The target is the bacterial oxalurate catabolism protein HpxZ: MIAPGDIDAPEVLAELAAIFRDYERALMDNDVAALNRYFWADARVTRYGIADRQWGIDELVAYRAATPAPNFTRSLHHLRLHAFGPDLAVAQVEFLRSDTPLRGFQTQTWARLPEGWRIVAAHVSMIAFEDKA

The starting binder is a 73-residue miniprotein: RLYFDFFEDQLERFARYYVRQLIENEEEEDGDDGDEFGYEASERVIRGFVDFFDDLSPRSQRALLAILRRLLQ

Here is the predicted structure of the unmutated complex.
């Protein structure tokens, strides 16, 4: 059972913030090797993409190898991190891309495995959505 | 650039954690003369804070600084 004091422990959040920053760099640089390392190397990992789906690390590796580098920029909004104990966390973000009016929504579940922090589940969508100020 | 929006209570806990890390590293340095932050462990703590701080939204940065000012008075 996770005690309230074990939610959002500051040392865990600081560690994850640095990891997420490097993940975003890797994504925009199309650093395929880094992206593959950040995902759980297991048949059980999942990614539900905007227009596709990968079940297992082999499909993810194939997806990254086949995906061209982004030719757009993106801005991130409402970036949120929550940790539940020392080894489980959720990162959520909204994004806008330079090439579409749609708003993106991204959720990642991170787990601290023996090899380090890894994404064990990812979901991203883009929809017509206006953020009312 | 990334801009994390943390809640006030998350920032409060980070500020207290950071202050504790600085104190603990000073105590472990056995009172090195004039080198309180010249020891490699203390430098790494400061660098980690700066990297974390730089990724915060302007609102979260202002809130964290306000909290730190209160704790370090």
């Amino acid at each position: 059972m996770i005690a309230p004091g074990d939610i959002d422990a500051p040392e865990v959040l600081a560690e994850l913030a640095a990891i997420f920053r490097d993940y975003e760099r890797a994504l925009m640089d199309n650093d395929v090797a880094a992206l593959n390392r950040y995902f759980w190397a297991d048949a059980r990992v999942t990614r539900y993409g905007i227009a596709d789906r990968q079940w297992g690390i082999d499909e993810l590796v194939a997806y990254r190898a086949a995906t061209p580098a982004p030719n757009f920029t993106r801005s991130l909004h409402h970036l949120r991190l929550h940790a539940f104990g020392p080894d489980l966390a959720v990162a959520q973000v909204e994004f806008l891309r330079s090439d579409t009016p749609l708003r993106g929504f991204q959720t990642q579940t991170w787990a601290r495995l023996p090899e380090g922090w890894r994404i064990v589940a990812a979901h991203v969508s883009m929809i017509a959505f206006e953020d009312k100020a | 650039r990334l801009y994390f929006d943390f809640f006030e209570d998350q920032l409060e806990r980070f500020a207290r954690y950071y202050v504790r890390q600085l104190i603990e590293n000073e105590e472990e340095e056995d009172g090195d003369d004039g080198d309180e932050f010249g020891y490699e462990a203390s430098e790494r703590v400061i660098r980690g804070f700066v990297d974390f701080f730089d990724d915060l939204s302007p609102r979260s940065q202002r809130a964290l600084l306000a909290i730190l000012r209160r704790l370090l008075q």

The site on HpxZ spans an N-terminal stretch around Asp8 and Pro10, a helix face from Leu13 to Glu24, and an extended segment from Leu76 to His82. All structures and binding effects here are computed, not measured. Changes are made in the binder, and each mutant is compared with the parent sequence, the best design so far.

Problem: Predict the effect of Gln10→Ile/Phe52→Tyr on complex formation.

Solution: It is predicted to be strongly disfavoured, with no reliable pose. The binder's Gln10, in its first helix, hydrogen-bonds to target Asp8 and the Leu81 backbone, which an isoleucine side chain cannot do. Tyr52 adds a hydroxyl to a ring that lay against target Ala14 and Ala17. Either could be costly.

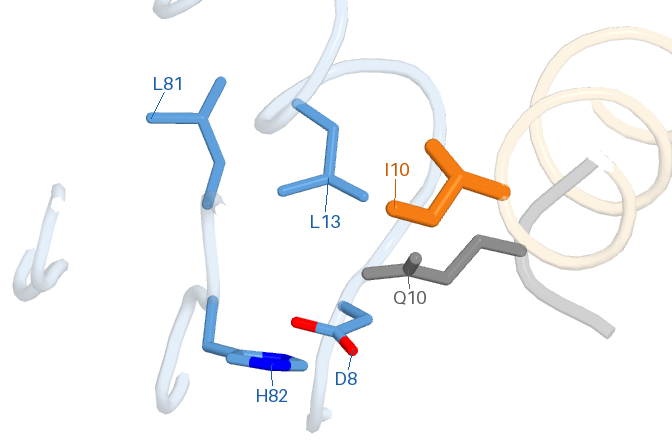
Gln10→Ile near target Asp8, Leu13, Leu81 and His82, with the old side chain gray, the new one orange and target residues blue. These views use one predicted model apiece and draw its polar contacts as dashes; some don't hold up in repeat predictions, and the text doesn't count them.

Problem: How does Phe7→Leu/Gln10→Lys affect the favourability of binding?

Solution: It is predicted to fall sharply, and the placement becomes uncertain. The binder's loop gives up the ring touching target His82. Lysine might seem a natural partner for target Asp8, but it is longer than glutamine and cannot accept hydrogen bonds.

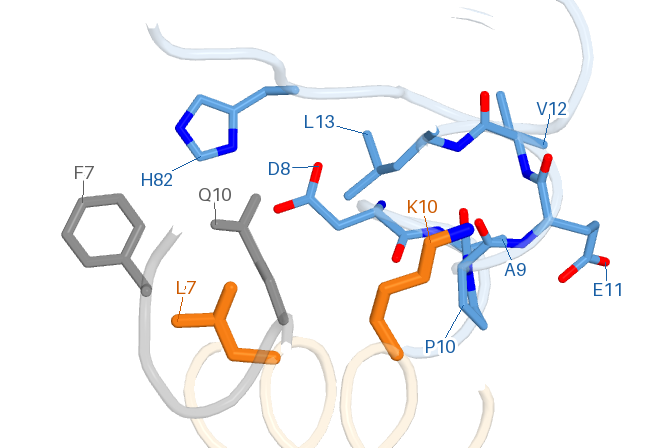
Phe7→Leu/Gln10→Lys near target Asp8, Leu13 and His82.

Problem: Were the binder to carry Arg13→Met/Asp55→Ala, how would it fare?

Solution: Likely far worse than the parent sequence, with no settled pose. The binder's Arg13 hydrogen-bonds to the backbone of target Gly5, Ile7 and Asp8, while Asp55, in its second helix, forms a salt bridge with target Arg21. Neither nonpolar replacement can supply those bonds.

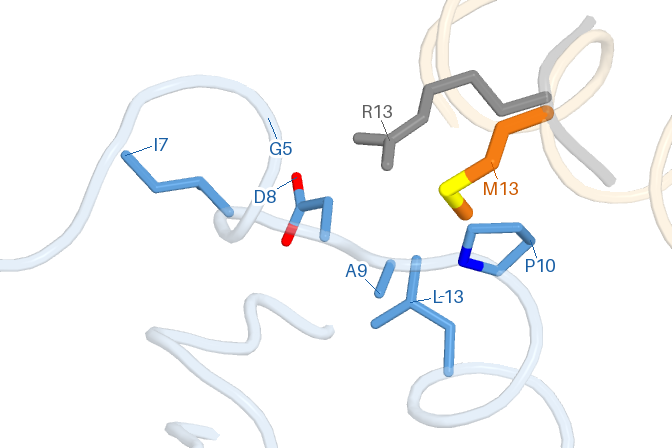
Arg13→Met near target Gly5, Ile7, Asp8 and Pro10.

Problem: What's the binding verdict on Asp5→Glu/Arg13→Ile?

Solution: No real change is predicted, and the parent sequence stays. Ile13 trades arginine's hydrogen bonds for packing against target Pro10 and Leu13. The binder shifts, and Glu5's backbone bonds to target Leu76 and His78 as well as Leu79. Binder Tyr3 gains contacts along that segment, while Leu2, Phe4 and Phe6 lose some packing. The gains may offset the losses.

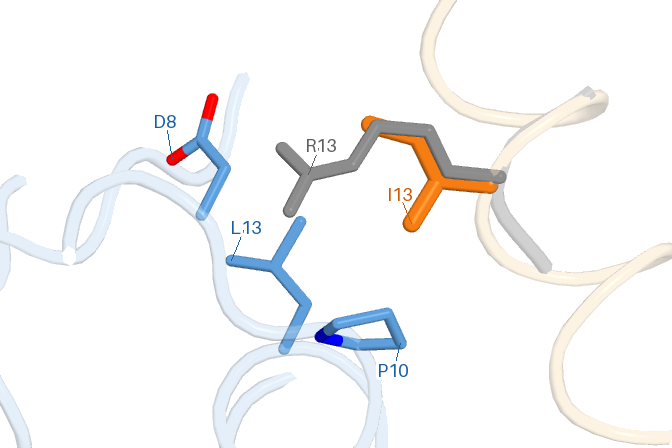
Arg13→Ile near target Asp8, Pro10 and Leu13.

Problem: Sort Asp5→Glu/Gln10→Leu into stronger binder, weaker binder or no change.

Solution: A much weaker binder is predicted, without a trustworthy pose. Glu5 was tolerated in the previous mutant, so suspicion falls on Leu10. It has roughly glutamine's bulk but no amide to bridge target Asp8 and Leu81.

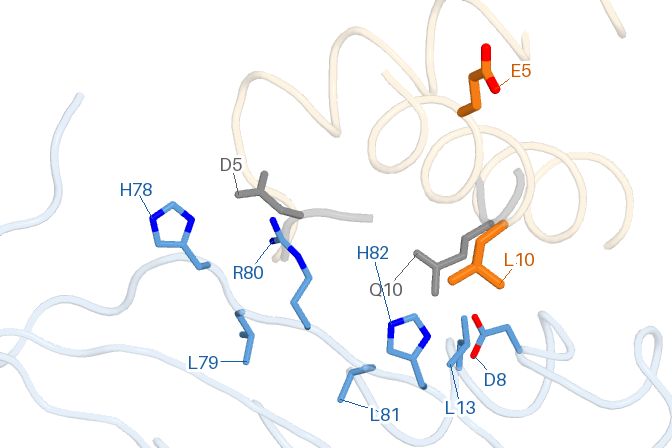
Asp5→Glu/Gln10→Leu near target Asp8, Leu79 and Leu81.

Problem: What does Phe6→Leu/Tyr17→Glu do to complex formation?

Solution: It is predicted to be heavily disfavoured, and no clear pose emerges. The binder's Phe6 rests on target Leu13 and Leu81, and its Tyr17 on target Pro10 and Glu11. Both rings go, and the new glutamate may repel Glu11.

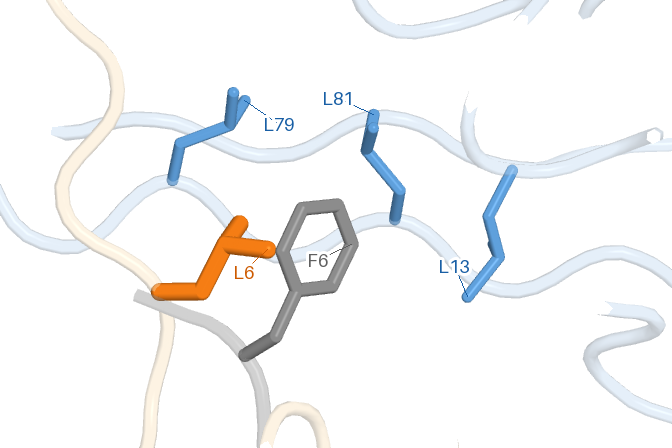
Phe6→Leu near target Leu13, Leu79 and Leu81.

Problem: Does Asp5→Ser/Phe7→Met make binding more or less favourable?

Solution: Predicted favourability goes down, and the pose is in doubt. The binder's Asp5 bonds to target Leu79 through its backbone, which serine retains, and methionine could in principle still touch target His82. The contacts leave this loss unexplained.

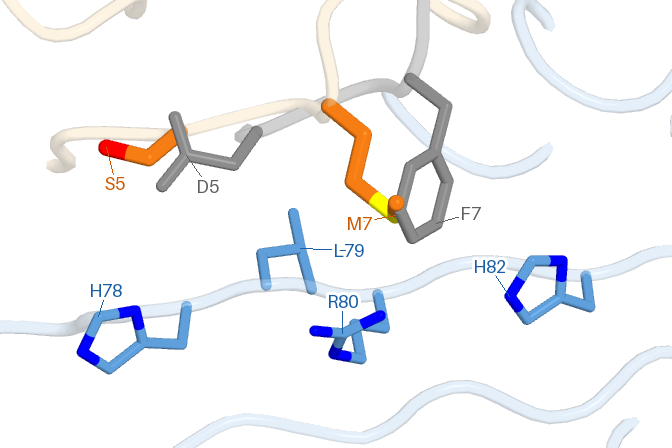
Asp5→Ser/Phe7→Met near target His78, Leu79 and His82.

Problem: How would a binder carrying Gln10→Asn/Arg13→Asp compare with the parent sequence?

Solution: Likely far worse, with no dependable placement. Asparagine keeps the amide but may be too short to link target Asp8 and Leu81. Asp13 puts a negative charge near Asp8 and the backbone oxygens that arginine engaged.

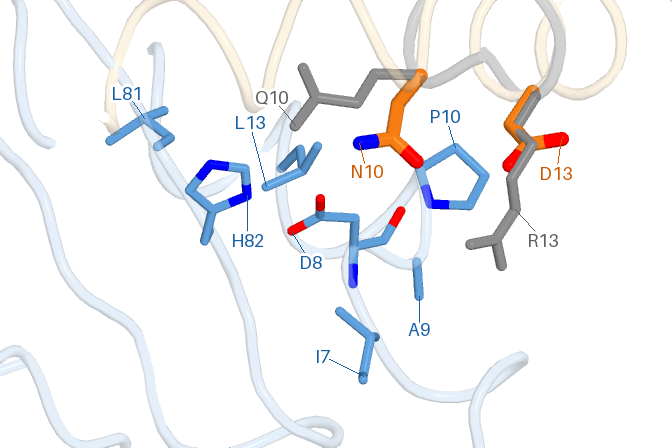
Gln10→Asn/Arg13→Asp near target Ile7, Asp8, Pro10 and Leu81.

Problem: What's the verdict on Phe6→Gly/Tyr17→Trp?

Solution: Unfavourable: much weaker predicted binding, and no convincing pose. Glycine removes the side chain covering target Leu13 and Leu81 and may loosen the binder's loop. Tryptophan could crowd target Pro10 and Glu11, though its own effect is not isolated.

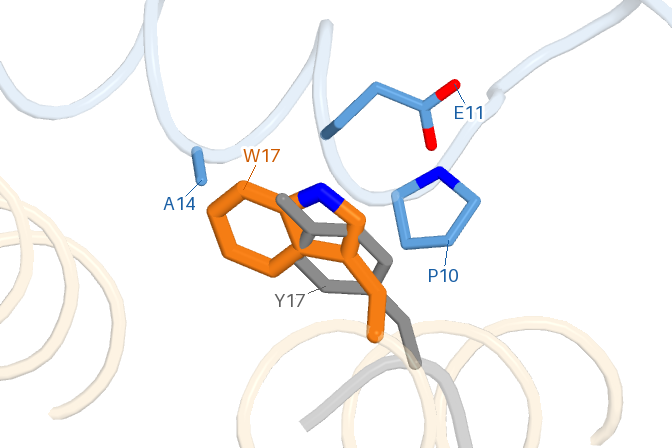
Tyr17→Trp near target Pro10, Glu11 and Ala14.

Problem: Is Arg13→Gln/Phe52→Glu a stronger binder, a weaker one or no different?

Solution: Much weaker, by prediction, with the pose unresolved. Gln13 has less reach toward the target's N-terminal backbone, and Glu52 brings charge to the nonpolar patch at target Ala14 and Ala17. Since one mutant coped without Arg13, the glutamate may matter more.

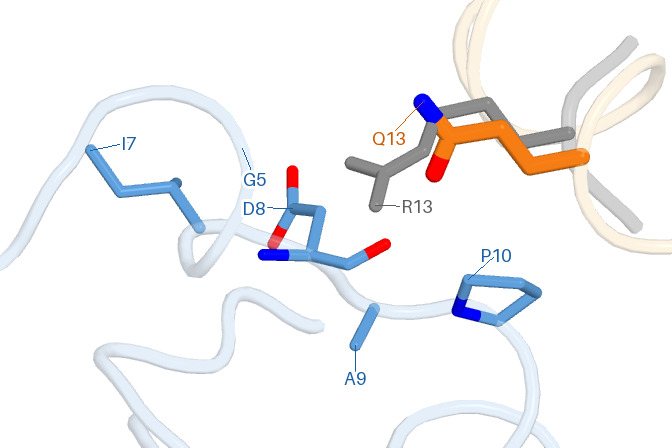
Arg13→Gln near target Gly5, Ile7, Asp8 and Pro10.

Problem: Predict how Phe4→Tyr/Asp5→Asn affects complex formation.

Solution: It is expected to be strongly disfavoured, and the binder finds no firm position. Its Phe4 sits among target Ala17, Phe20, Leu79 and Leu81, where an added hydroxyl may lack both room and a partner. Asn5 could keep the backbone bond to Leu79, but its loss of charge may contribute.

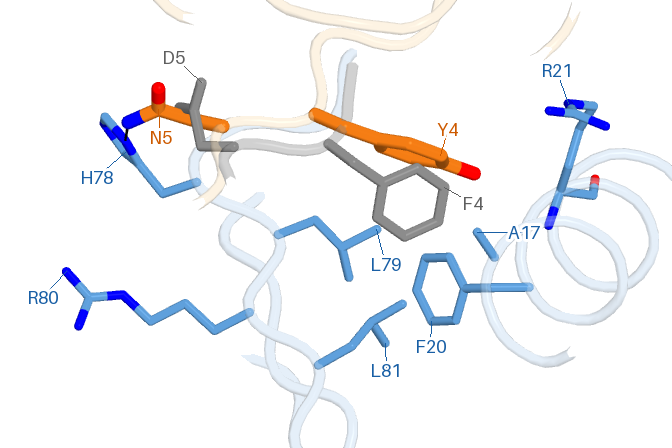
Phe4→Tyr/Asp5→Asn near target Ala17, Phe20, Leu79 and Leu81.

Problem: How is the favourability of binding affected by Phe7→Asp/Phe14→Leu?

Solution: It is predicted to rise greatly, and this mutant becomes the parent sequence. In the binder's first helix, Phe14 touched only target Pro10, whereas Leu14 also reaches target Leu13 and Ala14. Asp7 only grazes target His82, and binder Phe52 loses contact with Ala14. Leucine may fit the helix face better, though the two changes share the credit.

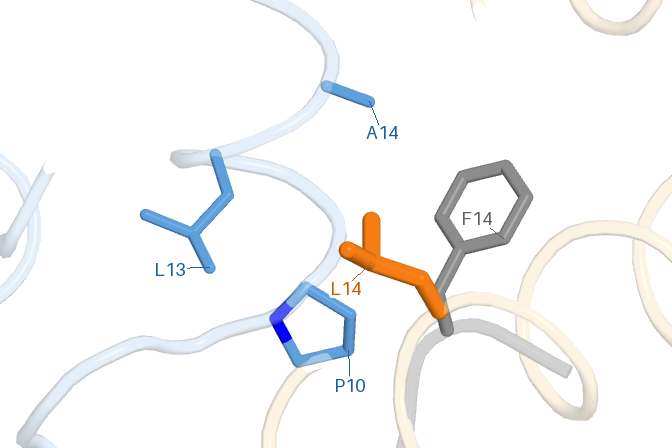
Phe14→Leu against target Pro10, Leu13 and Ala14.

Problem: Were the binder to carry Tyr3→Asn/Asp51→Gln, how would it fare?

Solution: Likely better, so both changes join the parent sequence. Binder Tyr3 leaned on target Leu76; Asn3 instead hydrogen-bonds to that residue's backbone and keeps the backbone bond to Leu79. In the second helix, Gln51 lies against target Arg21, which Asp51 hardly reached. These gains apparently outweigh binder Leu2's lost packing with Leu76 and Leu79.

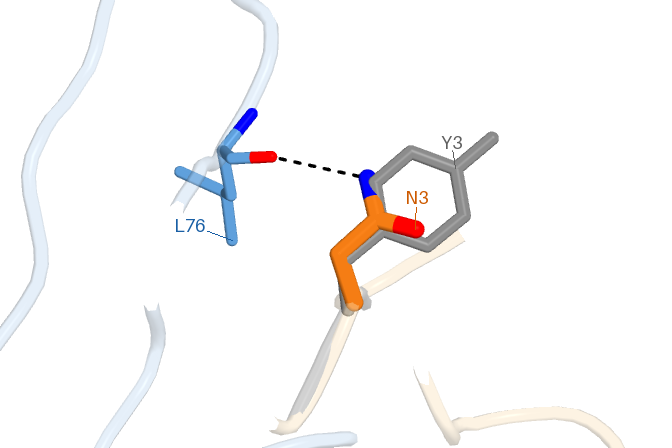
Tyr3→Asn beside target Leu76.

Problem: What's the binding verdict on Gln10→Thr/Asp54→Arg?

Solution: Unfavourable: much weaker predicted binding. Thr10 keeps the bond to the target's Leu81 backbone but loses glutamine's bonds to Asp8 and, in this parent sequence, His82. The binder shifts, its Phe4 moves toward target Arg21, Glu24 and Leu76, and Asn3's bonds break. Position 54 makes no lasting contact before or after, which points to threonine.

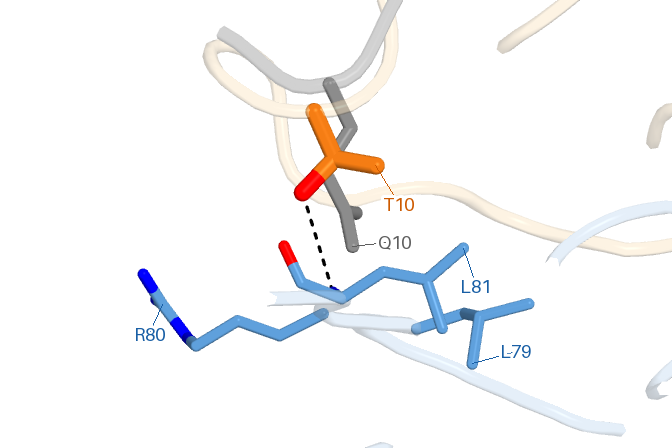
Gln10→Thr near target Leu79, Arg80 and Leu81.

Problem: Sort Gln10→Thr/Arg13→Ile into stronger, weaker or unchanged.

Solution: Much weaker, as modelled. Ile13 rests against target Asp8, Pro10 and Leu13 but gives up arginine's hydrogen bonds, and Thr10 again holds only Leu81. Binder Phe4 slides as before and Asn3 loses its bonds, suggesting that the short threonine pulls the loop out of place.

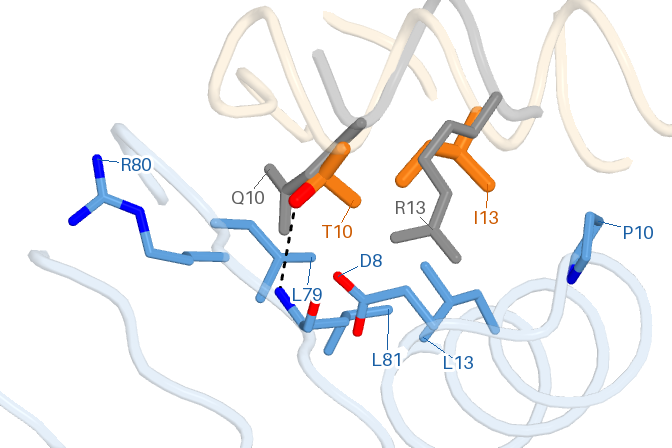
Gln10→Thr/Arg13→Ile near target Asp8, Pro10, Leu13 and Leu81.

Problem: Predict the outcome of Asp9→Tyr/Gln10→Thr for complex formation.

Solution: It is predicted to be strongly disfavoured. Binder Asp9 had no stable contact, while Tyr9 hydrogen-bonds to target Asp8 and touches His82. Yet Thr10 is again confined to Leu81, and the loop shifts in the same way. Reaching glutamine's partners from next door does not seem to replace it.

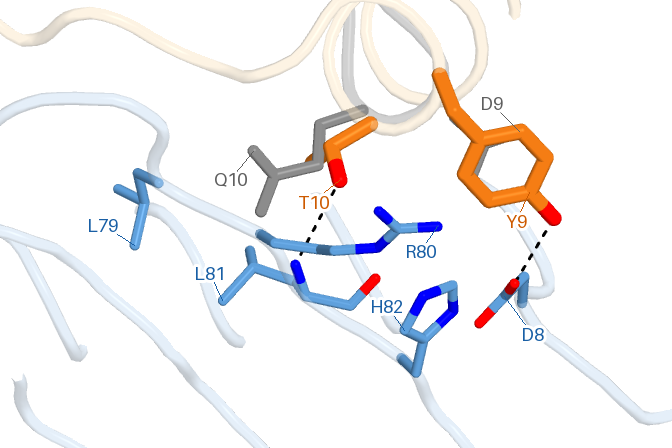
Asp9→Tyr/Gln10→Thr near target Asp8, Leu81 and His82.

Problem: What happens to the favourability of binding with Leu2→Phe/Asp55→Gln?

Solution: It is predicted to go down. Phe2 adds target Phe20, Leu76 and Leu79 to leucine's contacts with Arg21 and Glu24. Gln55 bonds to the target's Ala17 backbone but forfeits the salt bridge with Arg21, and binder Gln51 also loses touch with that arginine. The lost charge pair may outweigh the extra packing.

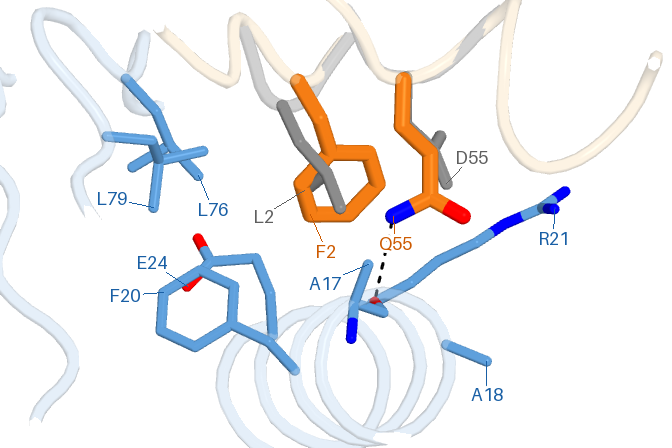
Leu2→Phe/Asp55→Gln near target Ala17, Phe20, Arg21 and Glu24.

The best design carries Tyr3→Asn/Phe7→Asp/Phe14→Leu/Asp51→Gln and is predicted to bind far better than the start, with a confidently modelled interface.

Its sequence is: RLNFDFDEDQLERLARYYVRQLIENEEEEDGDDGDEFGYEASERVIRGFVQFFDDLSPRSQRALLAILRRLLQ

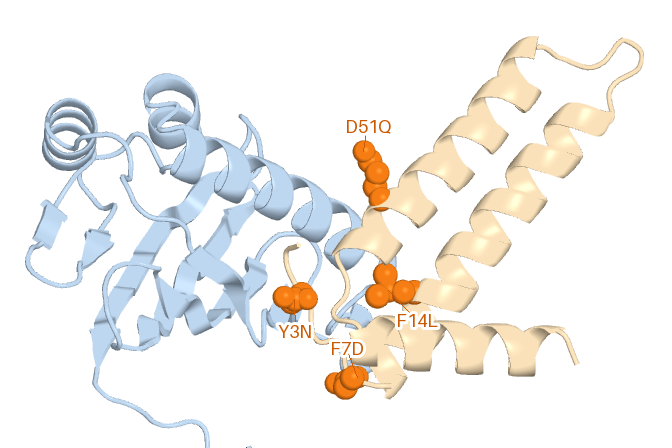
The final complex, with the target pale blue, the binder pale orange and the changed side chains as orange spheres.

So what does HpxZ want? Since every mutant pairs two changes, single-position preferences are inferences. Most consistently, the predictions favour glutamine at binder position 10, linking target Asp8, His82 and the Leu81 backbone. Every mutant replacing it, whether with a shorter, nonpolar or charged side chain, fares far worse.

In the binder's loop, they favour Asn3 and the backbone of residue 5 bonding along target Leu76 to Leu79, with Phe4 and Phe6 covering the nonpolar surface alongside. Position 7 needs no ring. In the first helix, they favour Leu14 against target Pro10 and Leu13, and Tyr17 against Pro10 and Glu11. Arg13 holds the target's N-terminal backbone, though isoleucine is tolerated there alongside Glu5. In the second helix, they favour Phe52 on target Ala17, with Gln51 and a negatively charged Asp55 at target Arg21.

The predictions argue against shrinking Phe6, adding polar groups at binder positions 4 or 52, and trading the Arg21 salt bridge for more packing.